Changing a nanobody against a bacterial DUF2493 domain-containing protein

Target, the DUF2493 domain-containing protein: MKLAVIGSKEFQDFRLLAIEIEKENNVTKIISGAALGTDSLARRYAIQNNIPLLEFPPDYAKYGTQAKHVRDNQIVNHCDKVLAFWDGVCEGTKYTMDYAHQQKVPVRIVWVGKPRTGNKM

Starting nanobody (each chain is numbered sequentially): QVQLAESGGGLVQAGGSLRLSCAASGRTSSLLAMGWFRQAPGKERDFVAGIDLGTGDTYYADSVKGRFTITRDNYKNTLYLQMDSLKPEDTAVYYCKGLEGAGYTVPLRDVWGQGTLVTVSS

Structure prediction before any mutation:
């Protein structure tokens, strides 16, 4: 199963991300957006666990202001399921969840709060 | 369409307890997830606790872990937030949120209640 891992650039809880990915069965590839935060943690998890990683950076030269939305569509189009670390308000994460829903790709939401004090975590 | 109504807010002393309710009405079978958020004066709305209605998994903000418990009654379509060991910093308007997916051809819809005030006195 190809798992897309999405969430905000501010999400920094690697332990939670790892726990929640491990709840998913038969993950054979991780798909992410090559951004900071959630995407960086997904990359770390994939490397540490020897899981193939496919990253989609935005292509601003080709798509201009739509580059992030096109990239988010690419993430969804290459996965079987979306795991979203969502604070309930982040519109970028919501966009990807909306597109996945429209494409009949299952979405599981991990609700997260704002980062705690102590920026190292 | 789904509608959410919160109740159970009020004034309580620090160290006390309160239980919030969020009644969902309308096309409640389209809800995918529900959660509680709070907004203190002059601050942004923050996540408190949430539940995935498909799996039953629960999630908590670090500031409330061990003190707050989210539960649901699927039969009554009601979400609860049990708040124990309340602190003055928990003072806020508490909002219920739902994420509605009425069908695969429409975007997911954010549904908010009107809010219920919780005041924790020292």
């Amino acid at each position: 199963m190809k798992l897309a891992v999405i969430g905000s650039k501010e999400f920094q809880d690697f332990r939670l991300l790892a726990i929640e990915i491990e709840k998913e069965n038969n993950v054979t590839k991780i798909i992410s957006g090559a951004a900071l935060g959630t995407d960086s943690l997904a990359r770390r998890y994939a490397i540490q666990n020897n899981i193939p990683l496919l990253e989609f950076p935005p292509d601003y030269a080709k798509y201009g202001t739509q580059a992030k939305h096109v990239r988010d569509n690419q993430i969804v189009n290459h996965c079987d399921k979306v795991l979203a670390f969502w604070d309930g308000v982040c519109e970028g994460t919501k966009y990807t969840m909306d597109y996945a829903h429209q494409q009949k790709v299952p979405v599981r939401i991990v609700w997260v709060g704002k980062p705690r004090t102590g920026n190292k975590m | 369409q789904v509608q959410l109504a919160e109740s159970g807010g009020g004034l309580v002393q620090a160290g006390g307890s309160l239980r919030l309710s969020c009644a969902a009405s309308g096309r409640t079978s389209s809800l995918l997830a529900m959660g509680w958020f709070r907004q203190a004066p002059g601050k942004e709305r923050d996540f408190v606790a949430g539940i995935d209605l498909g799996t039953g998994d629960t999630y908590y903000a670090d500031s409330v872990k061990g003190r707050f418990t989210i539960t649901r009654d699927n039969y009554k379509n009601t979400l609860y937030l049990q708040m124990d060991s309340l602190k003055p910093e928990d003072t806020a308007v508490y909002y219920c949120k739902g994420l509605e997916g009425a069908g695969y051809t429409v975007p997911l819809r954010d549904v908010w209640g009107q809010g219920t005030l919780v005041t924790v006195s020292s």

Nothing here is measured: all structures and outcomes are computed predictions.

1. Problem: Is Gly101Asn + Tyr104Ala + Val106Ser predicted to be affinity-enhancing, affinity-reducing or neutral? Solution: Affinity-enhancing, in the model, so this design becomes the parent for further changes. Binder Tyr104 rests against target His101 and Lys104, whereas the small Ala104 only grazes His101 and Gln102. Binder positions 101 and 106 stay in light contact. The gain comes despite lost packing and a lost salt bridge from binder Glu44 to target Lys114, so the contacts do not explain it.

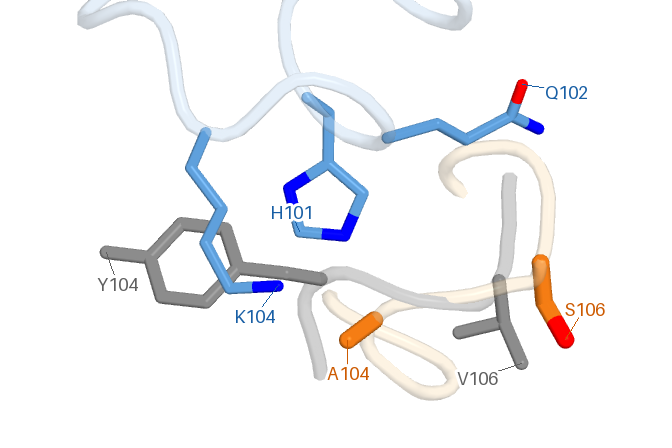
Tyr104Ala + Val106Ser beside target His101, Gln102 and Lys104, with old side chains gray, new ones orange and target residues blue. Each close-up shows one of several predicted models, with close polar atoms joined by dashes; the text follows the consensus of the predictions, so the two can differ.

2. Problem: Where does Thr55Ser stand relative to the parent in predicted binding? Solution: Behind it, and the parent stays. Binder position 55, in CDR2, has no lasting contact with the target before or after, and the Glu44 salt bridge even returns. Threonine's extra methyl group may help shape the loop, but the contacts offer no reason.

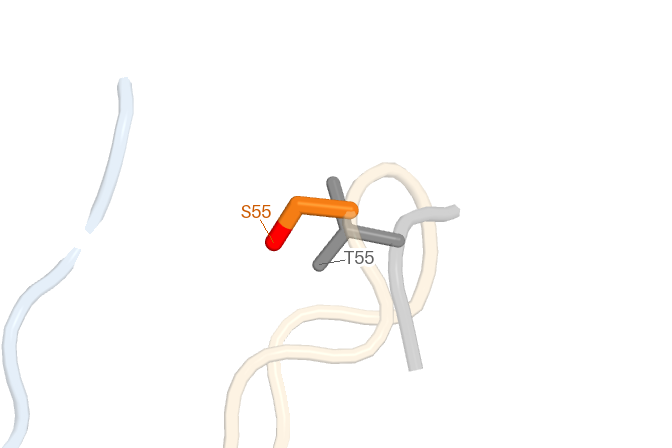
Thr55Ser, with no target residue near enough to draw.

3. Problem: With Asn101Gly + Gly103Leu + Ala104Gly, does predicted binding drop? Solution: Yes, it drops, and the changes are discarded. Binder Gly103 makes a backbone hydrogen bond to target His101. Leu103 leans on that histidine instead, while the backbones of binder Ala102 and Gly104 bond to it. Two new glycines may loosen CDR3 enough to outweigh these contacts, although no change is tested alone.

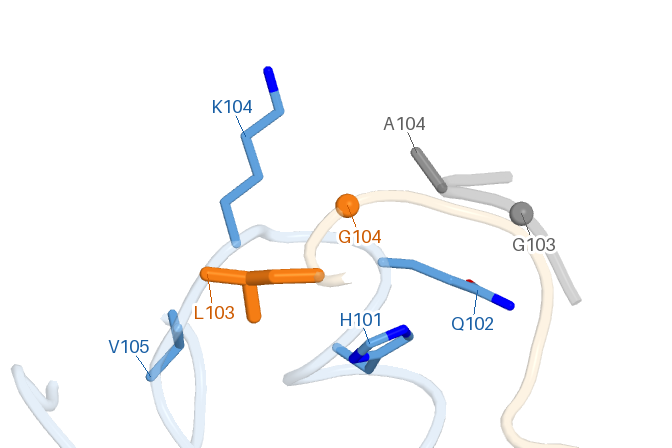
Gly103Leu + Ala104Gly near target His101, Gln102 and Lys104.

4. Problem: Does Leu99Glu confer improved recognition of the target? Solution: No, predicted recognition worsens sharply, and the parent stands. Binder Leu99, in CDR3, lies against target Trp86. The new design cannot be placed reliably, so the reason is an inference: a carboxylate is costly to bury against an aromatic ring that suits a hydrophobic partner.

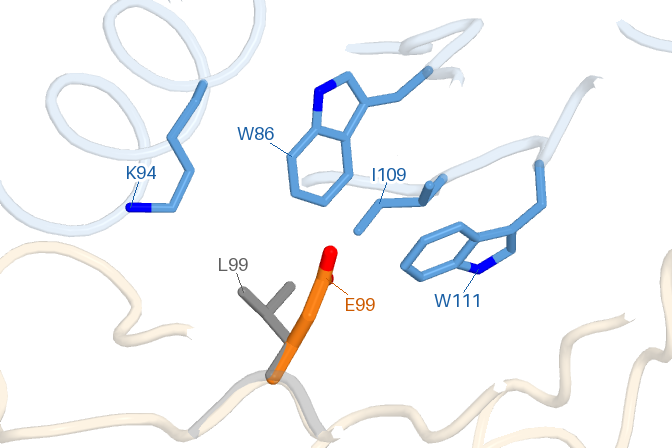
Leu99Glu laid onto the parent's pose, near target Trp86, Lys94 and Trp111.

5. Problem: If only designs that improve binding qualify, does Pro107Arg + Leu108Gln? Solution: It doesn't; predicted binding falls steeply. In the parent, binder Pro107 sits against target Asp98, while binder Leu108 covers target His101 and hydrogen-bonds through its backbone to Lys94 and Asp98. No dependable complex emerges after the changes. Two flexible polar residues probably cannot replace a rigid, hydrophobic pair on this target helix.

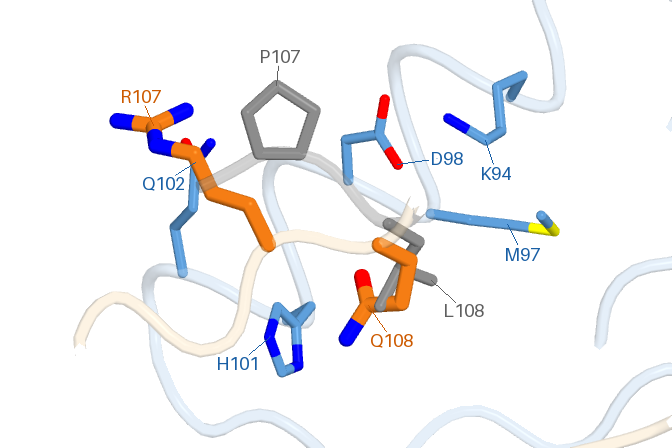
Pro107Arg + Leu108Gln laid onto the parent's pose, near target Lys94, Asp98 and His101.

6. Problem: How would you classify the effect of Ala104Pro + Asp110Asn on affinity? Solution: It is predicted to be enhancing, and this design is the new parent. Binder Pro104 adds a light touch on target Lys104, and binder Asn110 brushes target Trp86 and Lys94 as the aspartate does. Proline may stiffen CDR3, or losing a charge may help. The salt bridge from binder Glu44 to target Lys114 returns, but design 2 shows that this alone guarantees nothing.

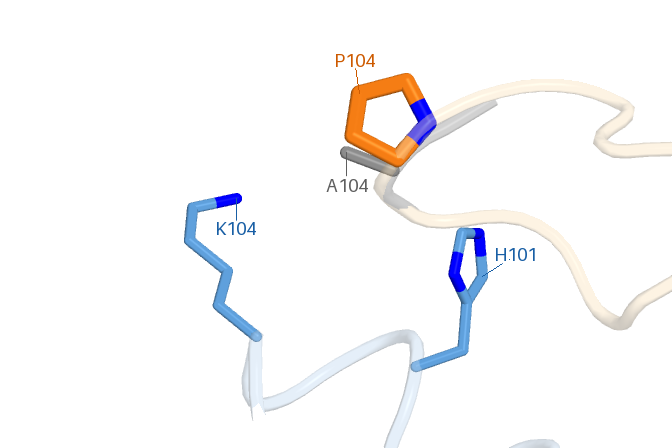
Ala104Pro beside target His101 and Lys104.

7. Problem: Where does Lys97Ile + Ser106His stand against the parent? Solution: Far behind in predicted binding, so neither change is kept. Binder Lys97 hydrogen-bonds to the backbone of target Gly88, whereas binder Ser106 only skims target His101 and Gln102. The new design's placement is uncertain. Isoleucine cannot donate lysine's hydrogen bond, making it the likelier cause, though histidine may contribute.

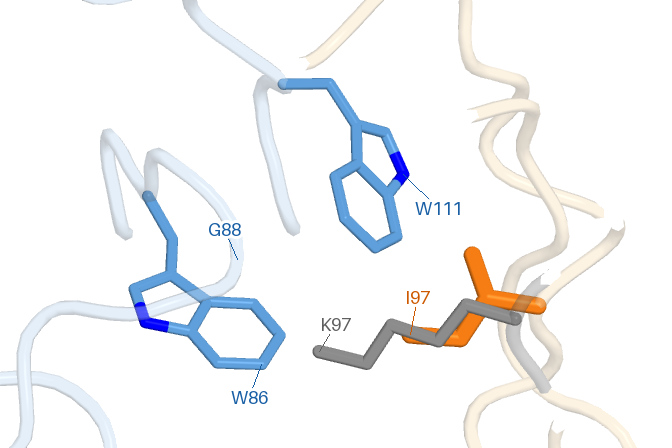
Lys97Ile near target Trp86, Gly88 and Trp111.

8. Problem: Judge Asn101Ile + Ser106Lys + Asn110Lys: does binding drop? Solution: Yes, the model has it dropping greatly, and the parent remains. In this parent, binder Asn101 hydrogen-bonds to target His101, which an isoleucine side chain cannot do. Binder Lys110 would also bring positive charge near target Lys94. Either could hurt, but there is no trustworthy complex to inspect.

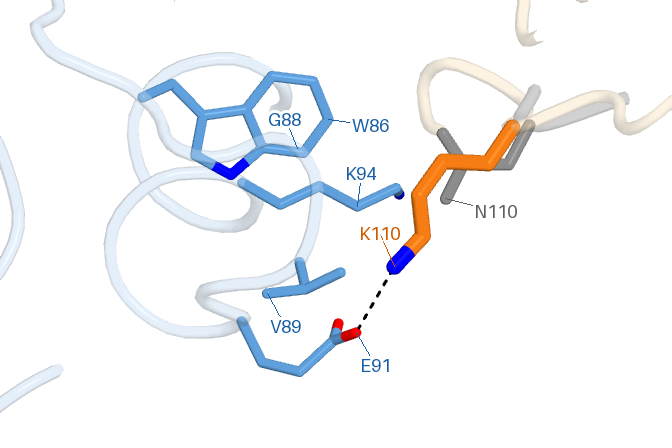
Asn110Lys near target Trp86, Glu91 and Lys94.

9. Problem: Does Asp52Asn improve recognition of the target? Solution: Yes, predicted recognition improves greatly, and this design becomes the parent. Binder Asp52, in CDR2, has no stable target contact, but Asn52 hydrogen-bonds to the backbone of target Ile109 and to target Trp111. Binder Trp112 also settles against target Val89. Asparagine is nearly the same size as aspartate, yet is neutral and can donate hydrogen bonds, which probably suits this target strand.

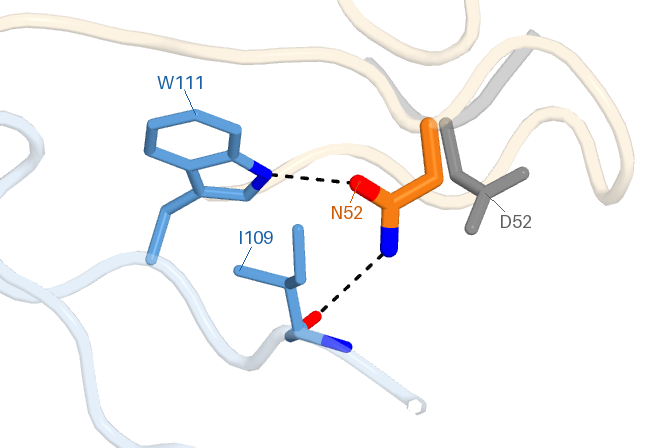
Asp52Asn beside target Ile109 and Trp111.

10. Problem: With room only for improved binders, does Lys97Asn + Leu99Phe qualify? Solution: It doesn't; expected binding goes far down. The changes disturb both binder Lys97's bond to target Gly88 and binder Leu99's fit against target Trp86, and the model finds no convincing arrangement. Asparagine may be too short to reach, and phenylalanine too bulky to fit.

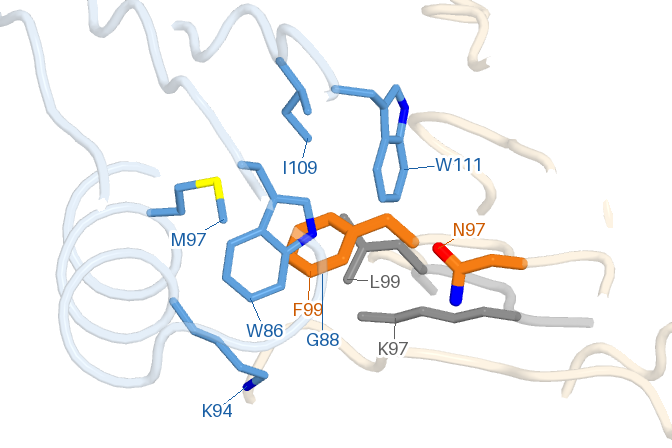
Lys97Asn + Leu99Phe near target Trp86, Gly88 and Trp111.

11. Problem: Is Leu99Phe + Pro104Gln + Leu108Tyr affinity-enhancing, affinity-reducing or neutral? Solution: Strongly affinity-reducing, by prediction, so the parent is retained. Binder Leu99 and Leu108 meet target Trp86 and His101, respectively. With rings replacing both leucines and the proline gone, the binder has no reliable placement. Crowding is plausible, but the three effects cannot be separated.

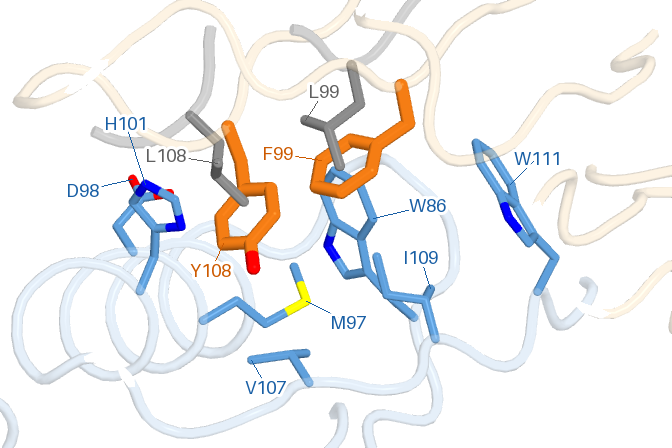
Leu99Phe + Leu108Tyr near target Trp86, Met97 and His101.

12. Problem: How does Asn52Asp + Asn101Gly + Asn110Asp compare with the parent? Solution: It is far behind in computed binding and is set aside. The binder loses the amides that bond to target Ile109, Trp111 and His101, gains two negative charges, and no longer docks convincingly. Design 9 suggests that position 52 accounts for at least part of the loss.

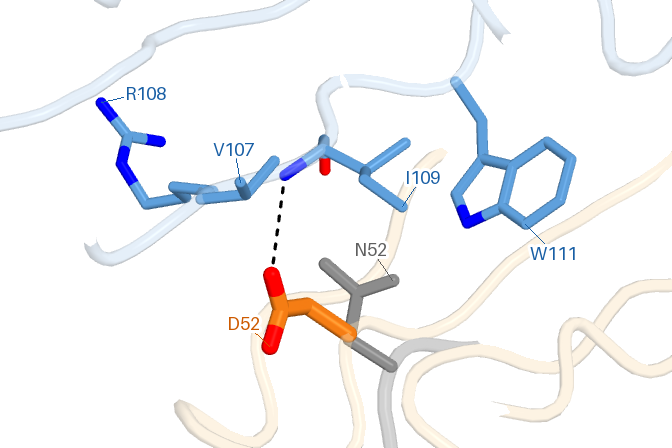
Asn52Asp near target Arg108, Ile109 and Trp111.

13. Problem: With Asn52Leu + Lys97Phe + Ser106Leu, does binding drop? Solution: Yes, predicted binding drops heavily, and the parent stays. Binder Asn52 and Lys97 both hydrogen-bond to the target's backbone, at Ile109 and Gly88, and their hydrophobic replacements cannot. The new complex is too uncertain to read, but polar partners seem to matter here, even beside the target's tryptophans.

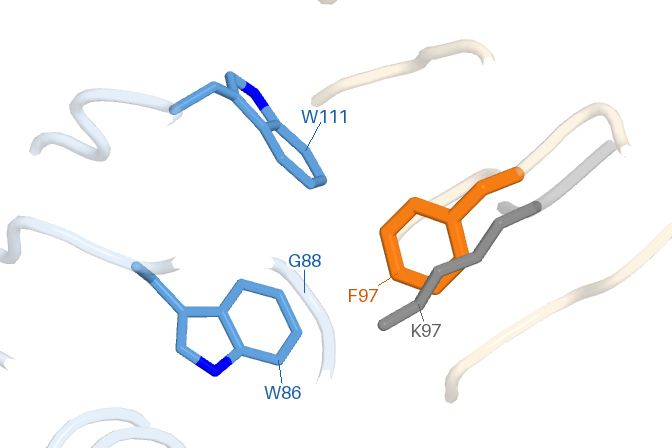
Lys97Phe near target Trp86, Gly88 and Trp111.

14. Problem: Does Pro104Thr + Leu108Tyr confer improved recognition? Solution: No, modelled recognition is much worse, and both changes are dropped. Binder Tyr108 keeps the backbone bonds to target Lys94 and Asp98, still lies against His101 and adds contact with Met97. Binder Thr104 grazes only target Gln102. These contacts do not explain so large a loss; a strained or looser CDR3 is one possibility.

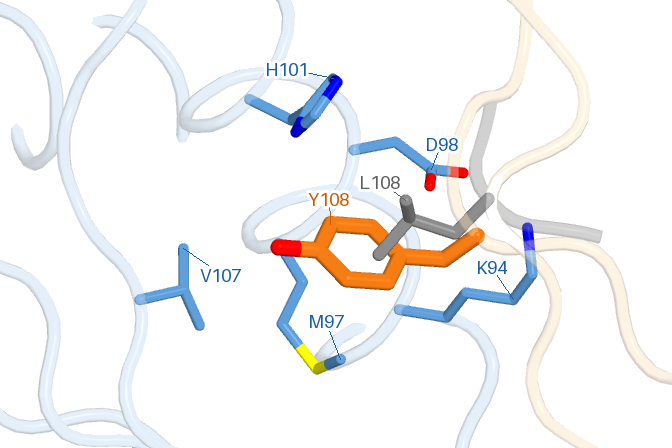
Leu108Tyr beside target Lys94, Met97, Asp98 and His101.

15. Problem: If improved binding is the requirement, does Tyr59Ser + Leu108Val + Asn110Asp qualify? Solution: It doesn't; predicted binding is far lower. Binder Tyr59, in CDR2, lies across target Val110 and Trp111 and hydrogen-bonds to the backbone of Ile109. Serine is probably too small for either job, and binder Val108 may reach target His101 less well than leucine. With no credible complex, the blame cannot be divided.

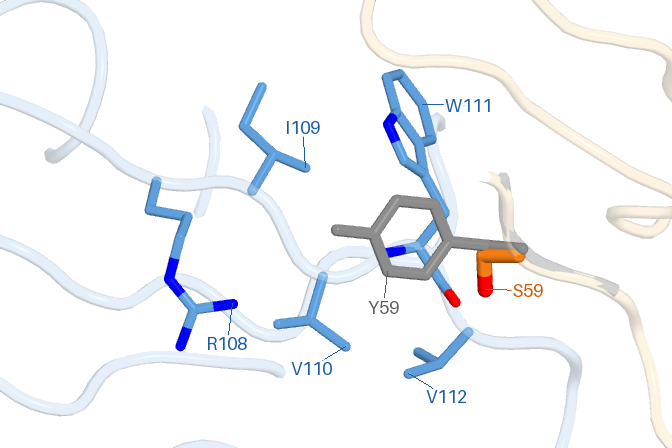
Tyr59Ser laid onto the parent's pose, near target Ile109, Val110 and Trp111.

16. Problem: Would you class Pro104Tyr + Asn110Asp as enhancing, reducing or neutral for affinity? Solution: Reducing, in the prediction, so the parent holds. Binder Tyr104 presses on target His101 and Lys104, which proline only brushes, and binder position 110 keeps its light contacts. Elsewhere, binder Asn52 loses its bond to target Trp111, and binder Tyr59 its bond to target Ile109. Closer packing in CDR3 may come at the expense of CDR2's fit.

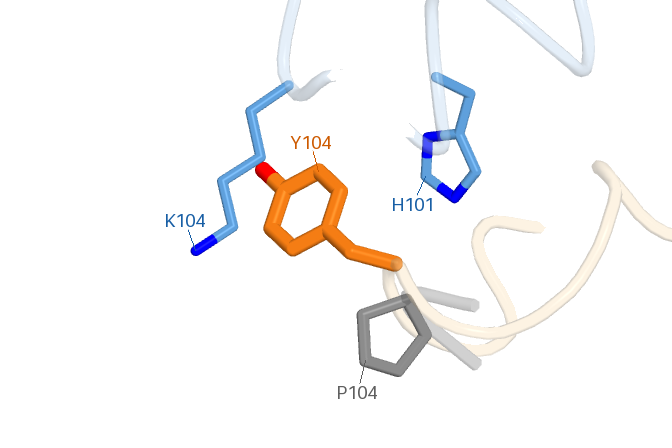
Pro104Tyr beside target His101 and Lys104.

17. Problem: Where does Asn52Asp + Asn101Gly + Ser106Ile stand relative to the parent? Solution: Far behind in predicted binding, and it is not kept. As in design 12, the binder gives up the asparagines that bond to target Ile109, Trp111 and His101, and its position becomes uncertain. The shared changes are the likely cause, although binder Ile106 may add to it.

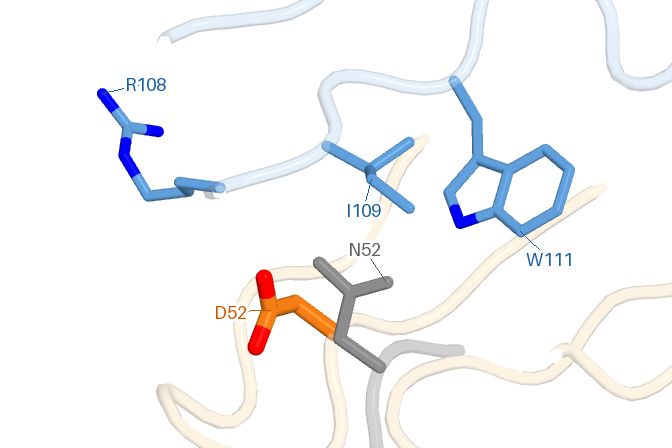
Asn52Asp beside target Arg108, Ile109 and Trp111.

The best overall is design 9, which carries Asp52Asn + Gly101Asn + Tyr104Pro + Val106Ser + Asp110Asn and is predicted to bind far better than the starting nanobody.

Final sequence: QVQLAESGGGLVQAGGSLRLSCAASGRTSSLLAMGWFRQAPGKERDFVAGINLGTGDTYYADSVKGRFTITRDNYKNTLYLQMDSLKPEDTAVYYCKGLENAGPTSPLRNVWGQGTLVTVSS

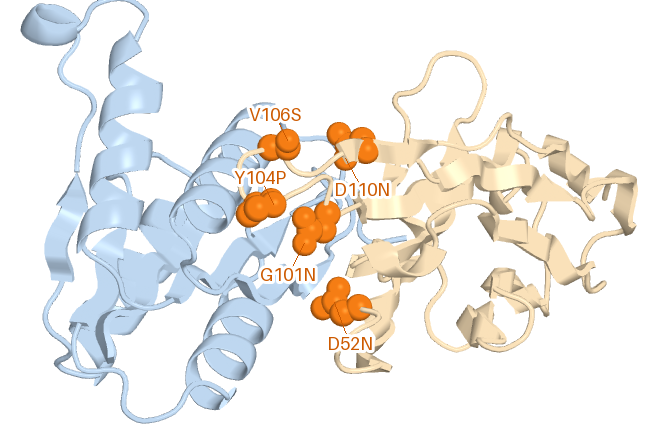
The final complex, with the target pale blue, the binder pale orange and side chains that differ from the start as orange spheres.

The predictions favor a binder that meets the target strand from Ile109 to Trp111 with both hydrogen bonds and aromatic packing. A neutral amide at binder position 52 is the clearest lesson, since it is the one gain traced to a single change. Binder Tyr59 bonds to the same strand and joins Ala33, Phe37 and Phe47 around target Trp111.

In CDR3, they favor leucine at 99 against target Trp86 and a long hydrogen-bond donor, lysine, at 97 for target Gly88. Along the target helix bearing Lys94, Asp98 and His101, they favor binder Asn101, Gly103, Pro107 and Leu108, with Pro104, Ser106 and Asn110 at the margins. Apart from position 99, these preferences rest on combined changes and are less certain.

The predictions disfavor negative charge at binder positions 52 and 99, and designs that replace Lys97, shrink Tyr59 or put rings at 99 or 108. Extra contact is not enough by itself: designs that add packing at binder positions 103, 104 or 108 still fall behind their parents.